Fitting a nanobody to a TetR family regulator

The surface this nanobody covers is built largely from helices, with some neighboring loop, and it mixes hydrophobic side chains with polar and charged ones. It belongs to a TetR family transcriptional regulator. Every structure and binding effect described here is a computational prediction, not a measurement.

The target sequence is: MGIKERRDVEKEEMKKKIMDAAIEVIEQEGYEKLSIRKIAAKIEYSPTTIYLYYKDKAEIITDMSDQLYNKVMGDVVAVLNKEAASPVDKQVHDSLCVFIKGLCSEPEMVKAVMHSGINVIFANDSIGKPTNPGIDMLDHLVSNGITQKVFKPGIENNSWMIVSASLGFVLSSFGSQLYLLDNFHKHVDDFVDILMGGIRQ

The starting nanobody is: QWQLVESGGGLVQAGGSLRLSCTASGFLLSTYIMGWYRQTAGNEREWVAFIFPGGYTLYADSVKGRFTISRDNAKNTVYLQMNSLKPEDTAVYYCATNGRLRGSGGSWGQGTPVTVSS

Predicted structure:
Amino acid sequence: MGIKERRDVEKEEMKKKIMDAAIEVIEQEGYEKLSIRKIAAKIEYSPTTIYLYYKDKAEIITDMSDQLYNKVMGDVVAVLNKEAASPVDKQVHDSLCVFIKGLCSEPEMVKAVMHSGINVIFANDSIGKPTNPGIDMLDHLVSNGITQKVFKPGIENNSWMIVSASLGFVLSSFGSQLYLLDNFHKHVDDFVDILMGGIRQ
Amino acid sequence: QWQLVESGGGLVQAGGSLRLSCTASGFLLSTYIMGWYRQTAGNEREWVAFIFPGGYTLYADSVKGRFTISRDNAKNTVYLQMNSLKPEDTAVYYCATNGRLRGSGGSWGQGTPVTVSS
Repeated sequence: MGIKERRDVEKEEMKKKIMDAAIEVIEQEGYEKLSIRKIAAKIEYSPTTIYLYYKDKAEIITDMSDQLYNKVMGDVVAVLNKEAASPVDKQVHDSLCVFIKGLCSEPEMVKAVMHSGINVIFANDSIGKPTNPGIDMLDHLVSNGITQKVFKPGIENNSWMIVSASLGFVLSSFGSQLYLLDNFHKHVDDFVDILMGGIRQ
Repeated sequence: QWQLVESGGGLVQAGGSLRLSCTASGFLLSTYIMGWYRQTAGNEREWVAFIFPGGYTLYADSVKGRFTISRDNAKNTVYLQMNSLKPEDTAVYYCATNGRLRGSGGSWGQGTPVTVSS
């Protein structure tokens, strides 16, 4: 490992410390009370040190959103690799289940991101058209299923609606802490079955 | 500061091959979705390929079967192997991470030009 690679690892470790502290502040005091100074105090660093990594709390939340998304999408990709030979409706079903369960395993991080007002479905950036690899991937799977006559025609561009409904389920489960129930995985399966009933031929 | 440096572009005849590289510094690219984009003169950048944490890949229909995205975590580098190149593939190719695509000016490389002559 070279000096540059070691510095990259150390930087990611520090970002994780900052994010974990930010989550704790949000849990205890709410997003509005989050500040760089509170984060710094919680992890026993100076505010100047925190500013080496993040300009403001909005940038922390953006990075938090990205890491949450990347973690959950890694889990979805693992399922798709395992099920590469399975029917496409099983691939979509199990991908949605893993997506929902992954978000529900990070309830405080998901709440922080969603409370911030960041648009998690469509990013608008200054350099081009918005991209969302997860939606693009789901659109691809749905299109394959339409070609195979497993899914209804005419829904090729509706994956963002499926994801929106899934996020609605996730947020609803937080209010009553449904994710802590013994039967939560069955509720996730039942919800995804409802969604699949809307797209299957 | 996050930095992405693309290399490997050049002039190639139709039917030929090129391998593009993108080396990241300031972050571990293995924890992010990494992508290749391309831009022709007068057009918006378009998506070419993604590689996800855990190794799943996704390709635009126009390049599927001809291009391969891969990653070497030890080198903190993502690659785009471009085979059976067509004049339509002529563009400036950019490496990006999805985290920085949401308005961060630091998440794009400077680009590497590829010209495919007929």

Residues are numbered sequentially along each chain, without an antibody numbering scheme. CDR1, CDR2 and CDR3 are the nanobody's three binding loops. Each variant is built on and compared with the reference, the best design so far, which at first is the starting nanobody.

Problem: Binder I33, in CDR1, rests against target Y69, M73 and P133. What happens with I33L?

Solution: The variant is predicted to bind more weakly and is set aside. Its placement on the target is too uncertain to read contacts from. Leucine is as large as isoleucine but branches farther from the backbone, so shape may matter here.

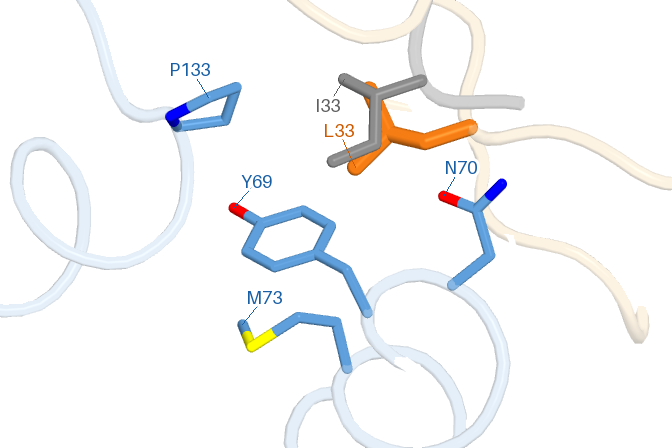
I33L, with the old side chain in gray, the new one in orange, and target Y69, N70, M73 and P133 in blue. In every panel, a dashed line is a polar contact in that particular model; only those that persist from model to model count as bonds in the text.

Problem: The backbone of binder G26, also in CDR1, hydrogen bonds to target D8. What does G26K do?

Solution: It is predicted to be neutral, and the reference stays. Lysine keeps the same bond, which needs no particular side chain, and forms no salt bridge with the aspartate.

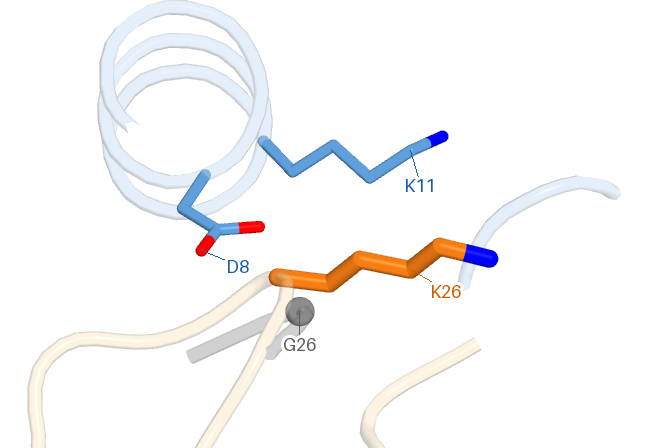
G26K beside target D8 and K11.

Problem: In CDR2, binder F52 lies against target M73, V77 and P133. How does F52W fare?

Solution: It comes out behind in the prediction, so F52 remains. No reliable binding geometry emerges, though one possibility is that the larger ring fits this hydrophobic patch poorly.

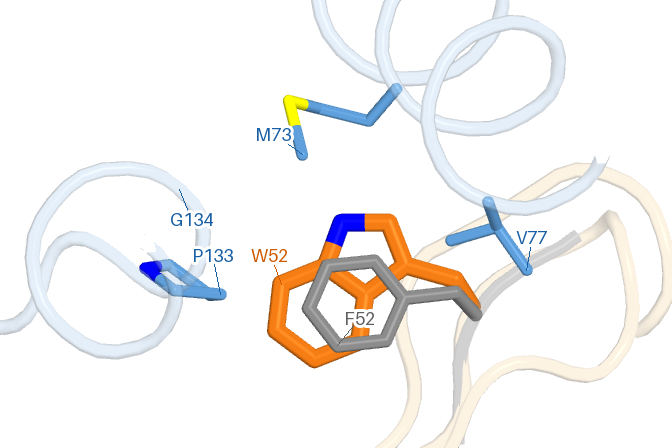
F52W laid onto the reference pose, with target M73, V77, P133 and G134.

Problem: Binder G26 holds target D8 through its backbone. What is the effect of G26N?

Solution: Predicted binding is about the same, and glycine stays. The asparagine only grazes target D8 and K11, while binder R100 gains a contact with target T62. With lysine also neutral, position 26 seems tolerant.

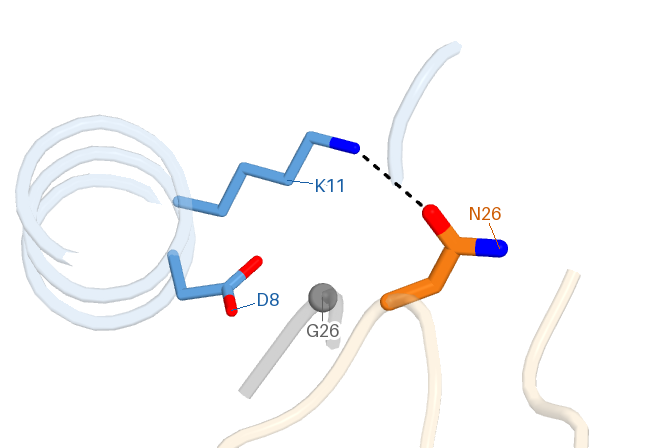
G26N near target D8 and K11.

Problem: Binder L101, in CDR3, has no lasting contact with the target. What comes of L101F?

Solution: The prediction puts it level with the reference, which is retained. Phenylalanine finds no consistent partner either, which probably explains the tie.

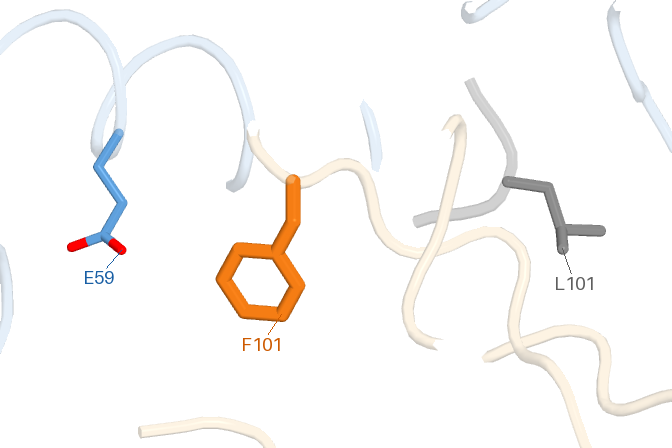
L101F near target E59, with the old binder laid onto the new pose.

Problem: Binder G103, farther along CDR3, also lacks a regular partner. How does G103N compare?

Solution: It is predicted to leave binding essentially unchanged and is not kept. The new side chain brushes target N124, apparently too lightly to matter.

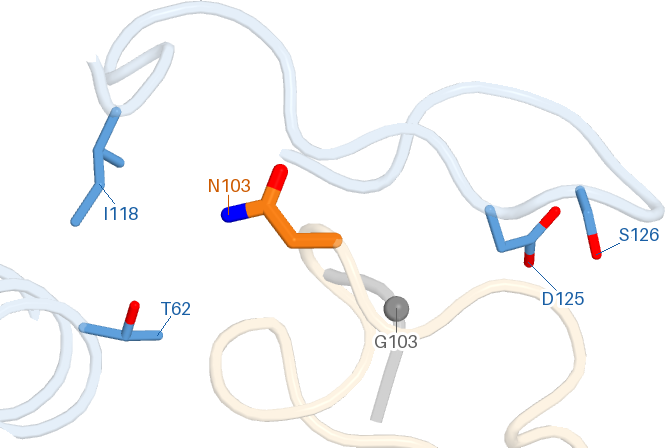
G103N with target T62, I118, D125 and S126.

Problem: Binder G26 has its backbone bond to target D8, and binder L101 has no firm contact. What does G26N+L101K do?

Solution: The pair is predicted to be neutral, leaving the reference in place. The modelled arrangement is uncertain, so contacts cannot explain the result, though it agrees with the earlier ties at both positions.

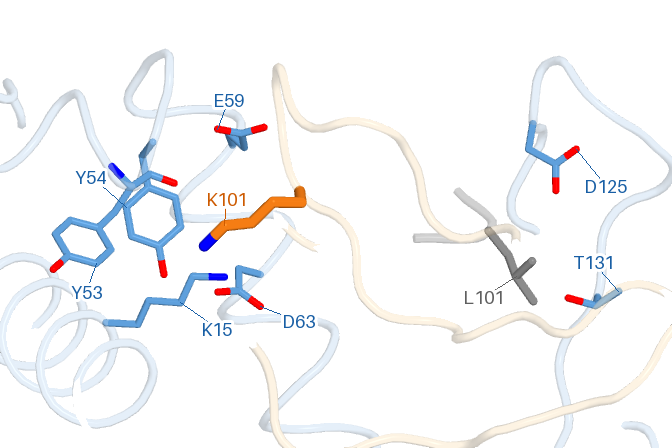
L101K laid onto the reference pose, with target residues including E59, D63 and D125.

Problem: Binder I33 meets target Y69, M73 and P133, while binder L58, in CDR2, meets target D136, M137 and H140. What about I33P+L58D?

Solution: The combination is predicted to destabilize the complex and is dropped. There is no dependable structure to inspect. Proline may distort the backbone, and aspartate would put a negative charge near target D136, but either mutation could be responsible.

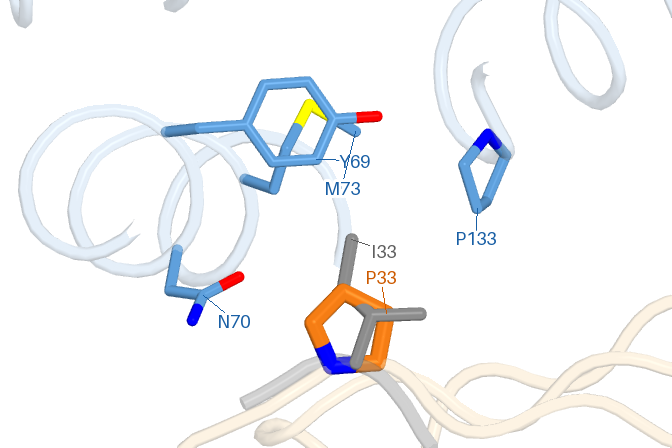
I33P with target Y69, N70, M73 and P133.

Problem: Binder G55, in CDR2, makes no sustained contact with the target. What follows from G55V?

Solution: The variant is predicted to bind more tightly and becomes the reference. Valine has no sustained contact either, and binder L28 loses its packing against target V9. The contacts do not explain the gain.

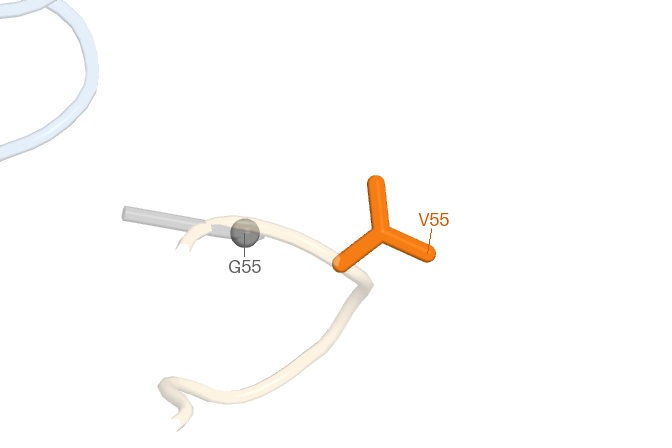
G55V, with no target residue close enough to be drawn.

Problem: In CDR3, binder G99 lightly touches target D125 and T131. How does G99P turn out?

Solution: It is predicted to be strongly deleterious, so glycine is retained. The variant cannot be placed reliably on the target. Glycine allows backbone angles that proline forbids, and the loop may depend on them.

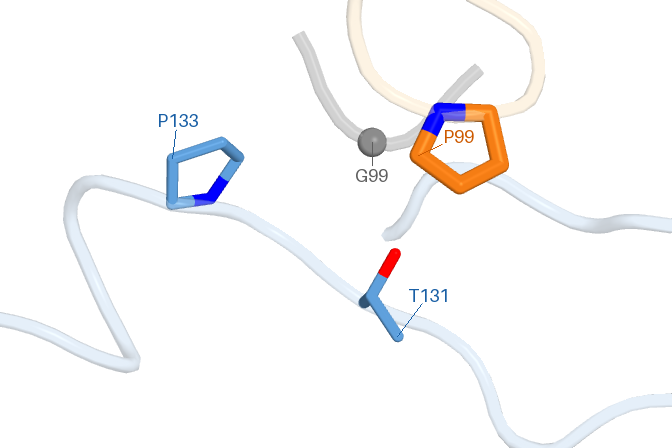
G99P beside target T131 and P133.

Problem: In the current reference, binder N98 of CDR3 leans on target Y69. What does N98M change?

Solution: It is predicted to impair binding and is discarded. Methionine packs against target P133 instead, and binder R100 loses its salt bridge to target D66. The new hydrophobic contact may not repay what is lost.

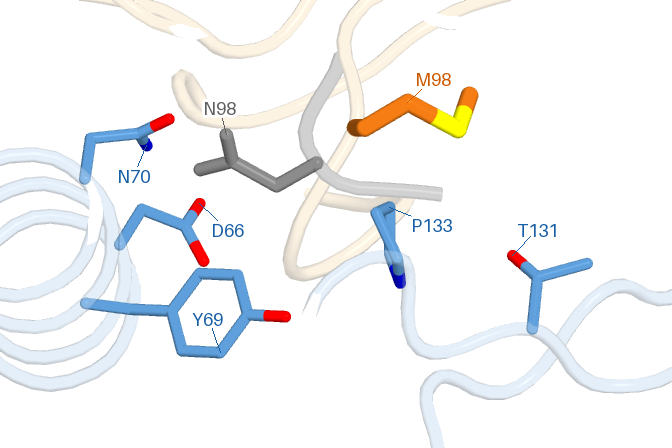
N98M among target D66, Y69, N70, T131 and P133.

Problem: Binder L58 now rests on target M137, and binder G106, in CDR3, skims target S126. What is the result of L58I+G106H?

Solution: This variant falls behind in the prediction, and the reference holds. Isoleucine still meets target M137, while histidine finds no stable partner. The nanobody shifts, its framework residue W47 gains contact with target H140, and its R100 loses the salt bridge to target D66. That rearrangement may be the cost, but it cannot be assigned to one mutation.

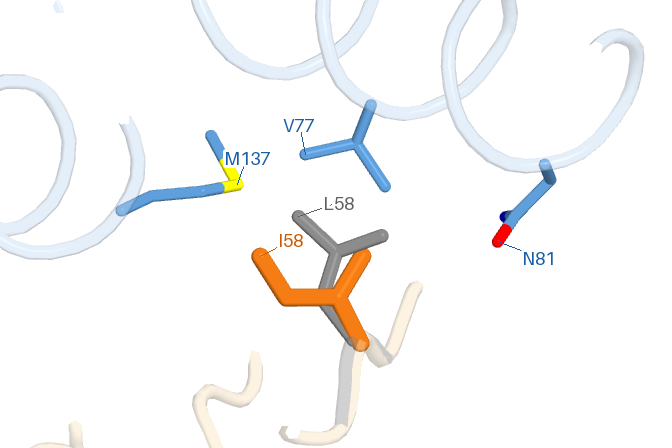
L58I with target V77, N81 and M137, the old binder laid onto the new pose.

Problem: In CDR3, binder N98 contacts target Y69, and binder R100 pairs with the negative charge of target D66. What happens with N98E+R100W?

Solution: The pair is predicted to stabilize the complex greatly, and both mutations join V55 in a new reference. The nanobody settles differently, giving up a contact between its W47 and target D136. Binder E98 packs against target P133 and makes a backbone hydrogen bond to target N70.

Binder W100 nestles among target S65, Y69, F99, L103 and V120. It hydrogen bonds to the backbone of target S65, and its own backbone bonds to target D66 and N132. Tryptophan plausibly suits this site because its broad ring covers hydrophobic surface while its ring NH satisfies a polar group. Neither mutation is tested alone, however, so the credit belongs to the pair.

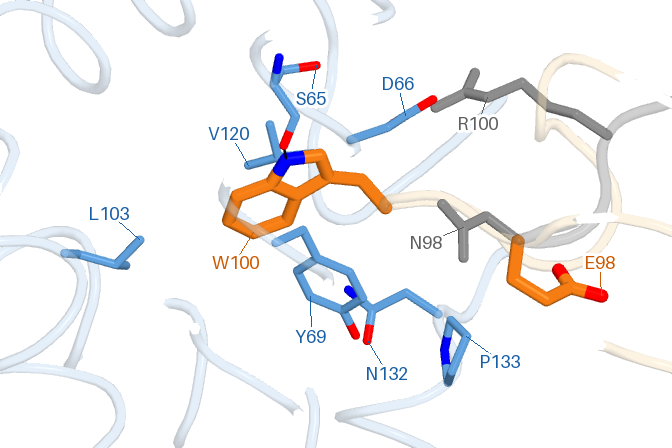
N98E+R100W with target S65, D66, Y69, L103, V120, N132 and P133, the old binder laid onto the new pose.

Problem: In this reference, binder L58 lies across target D136, M137 and H140. How does L58N fare?

Solution: Much weaker binding is predicted, and leucine stays. Asparagine keeps only a faint contact with target D136. Backbone bonds from binder G26 to target D8 and from binder W100 to target D66 also disappear. Since the two side chains are similar in size, the likely trouble is a polar amide where nonpolar packing used to be.

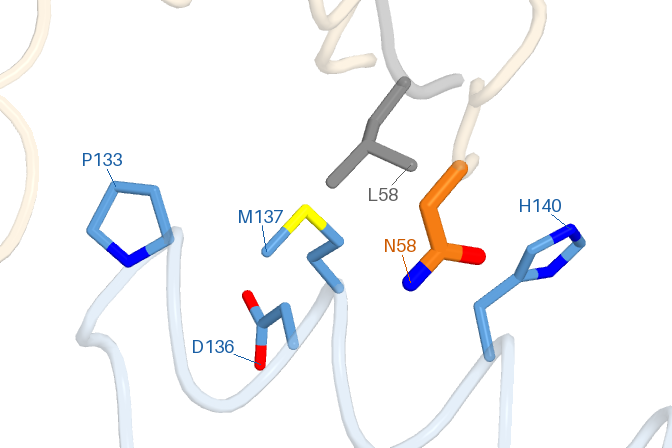
L58N with target P133, D136, M137 and H140.

Problem: Next door in CDR2, binder Y59 has no persistent target contact. What does Y59T do?

Solution: The mutation is predicted to be neutral and is not carried forward. Threonine does not engage the target either, which suggests that this side chain contributes little to the interface.

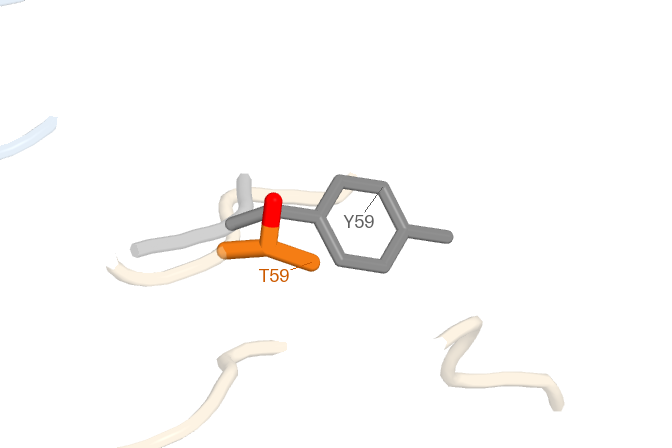
Y59T, with no target residue near enough to show.

Problem: Binder V55, in CDR2, still has no regular partner on the target. What is the effect of V55G, which restores the starting residue?

Solution: It comes out ahead in the prediction and becomes the reference. Glycine grazes target V77, and the backbone of binder G54 gains a hydrogen bond to target N81, while binder G26 loses its bond to target D8. Flexibility may help CDR2 settle. Because the opposite swap is favored before N98E+R100W, the preference here may depend on the rest of the binder and how it sits.

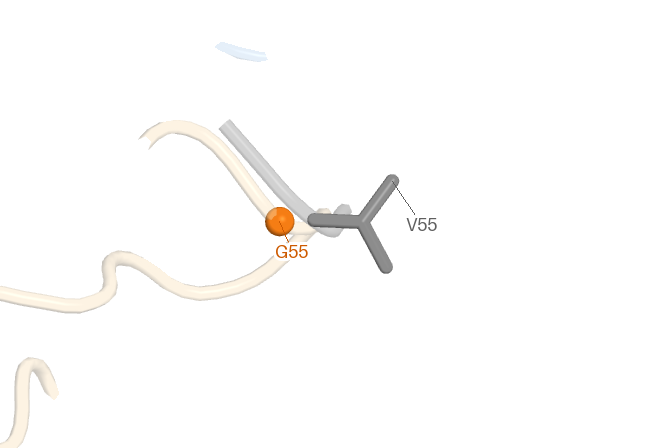
V55G, with no target residue within drawing range.

Problem: Binder T31, in CDR1, now only brushes target N70, and binder F50, in CDR2, presses on target P133. What comes of T31I+F50P?

Solution: Together they are predicted to impair binding, and neither is kept. Isoleucine makes glancing contacts with target E12, Q67 and N70, proline has no steady partner, and binder R102 gains a hydrogen bond to the backbone of target P130. Losing the aromatic ring against target P133 is a plausible cause, though the two mutations are not separated.

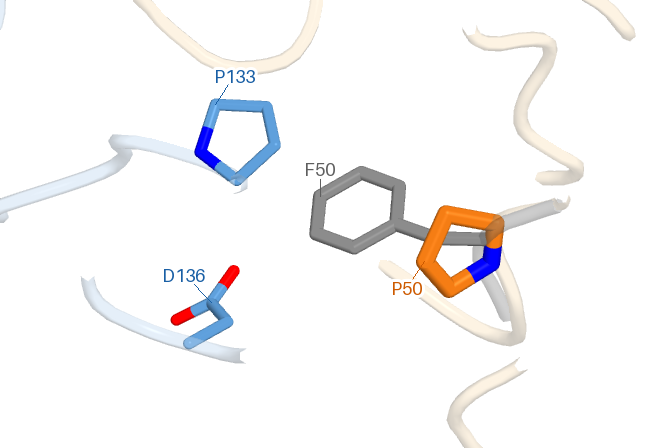
F50P near target P133 and D136.

Problem: Binder G99, in CDR3, now sits in light contact with target D66, Y69, N70 and P133. How does G99R compare?

Solution: It is predicted to destabilize the complex, so the reference stands. Arginine packs against target D66 and forms a salt bridge with it, but binder E98 loses its backbone bond to target N70. Taken with the proline result, this suggests that the loop needs a small, flexible residue here more than an extra charge pair.

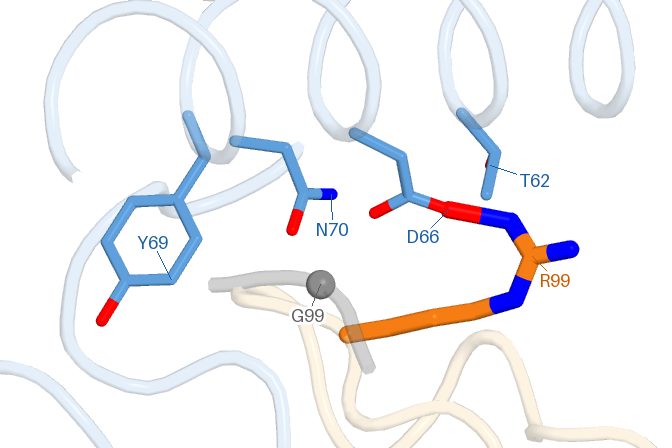
G99R with target T62, D66, Y69 and N70.

The best design of the series is the reference left by V55G. Since the two changes at position 55 cancel, it differs from the start only by N98E+R100W. It is predicted to bind far more tightly than the starting nanobody, and its interface is modelled with confidence.

Its sequence is: QWQLVESGGGLVQAGGSLRLSCTASGFLLSTYIMGWYRQTAGNEREWVAFIFPGGYTLYADSVKGRFTISRDNAKNTVYLQMNSLKPEDTAVYYCATEGWLRGSGGSWGQGTPVTVSS

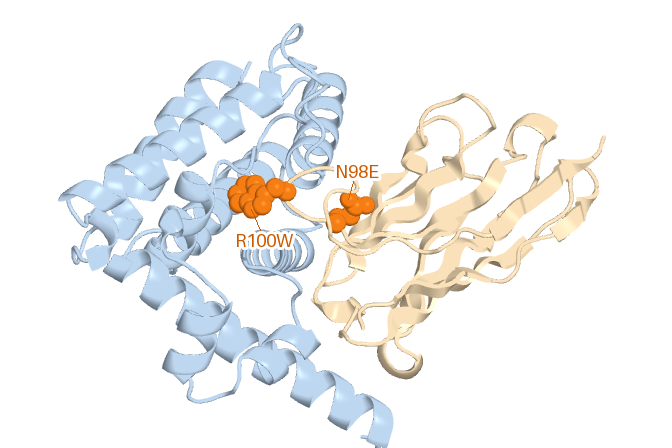
The whole final complex, with the target in pale blue, the binder in pale orange and the side chains that differ from the start as orange spheres.

The predictions favor a binder that covers this target's hydrophobic patches with closely fitting side chains. In CDR3 they favor E98 and W100 together, with the tryptophan reaching target Y69, F99, L103 and V120 and hydrogen bonding to target S65. In that setting, binder L101 meets target V120 and A123, and binder R102 pairs backbones with target T131 and forms a salt bridge with target D136. Backbone hydrogen bonds from binder I33 and E98 to target N70, and from binder G54 to target N81, add polar anchors.

Elsewhere, nonpolar and aromatic residues carry the modelled interface. Binder I33, F50 and F52 gather around target P133, with I33 and F52 also covering target M73. Binder Y56 lies on target V77, L80 and M137, and binder L58 spans target D136, M137 and H140.

The predictions favor keeping isoleucine at binder position 33 and phenylalanine at 52, where even similar residues fall behind, along with leucine at 58 and glycine at 99. They argue against a polar side chain at 58, bulk or rigidity at 99, and probably proline at other contact positions. Binder positions 26, 59, 101 and 103 tolerate the changes tried, though of these only 59 is tested alongside W100, and the choice at 55 appears to depend on the design around it.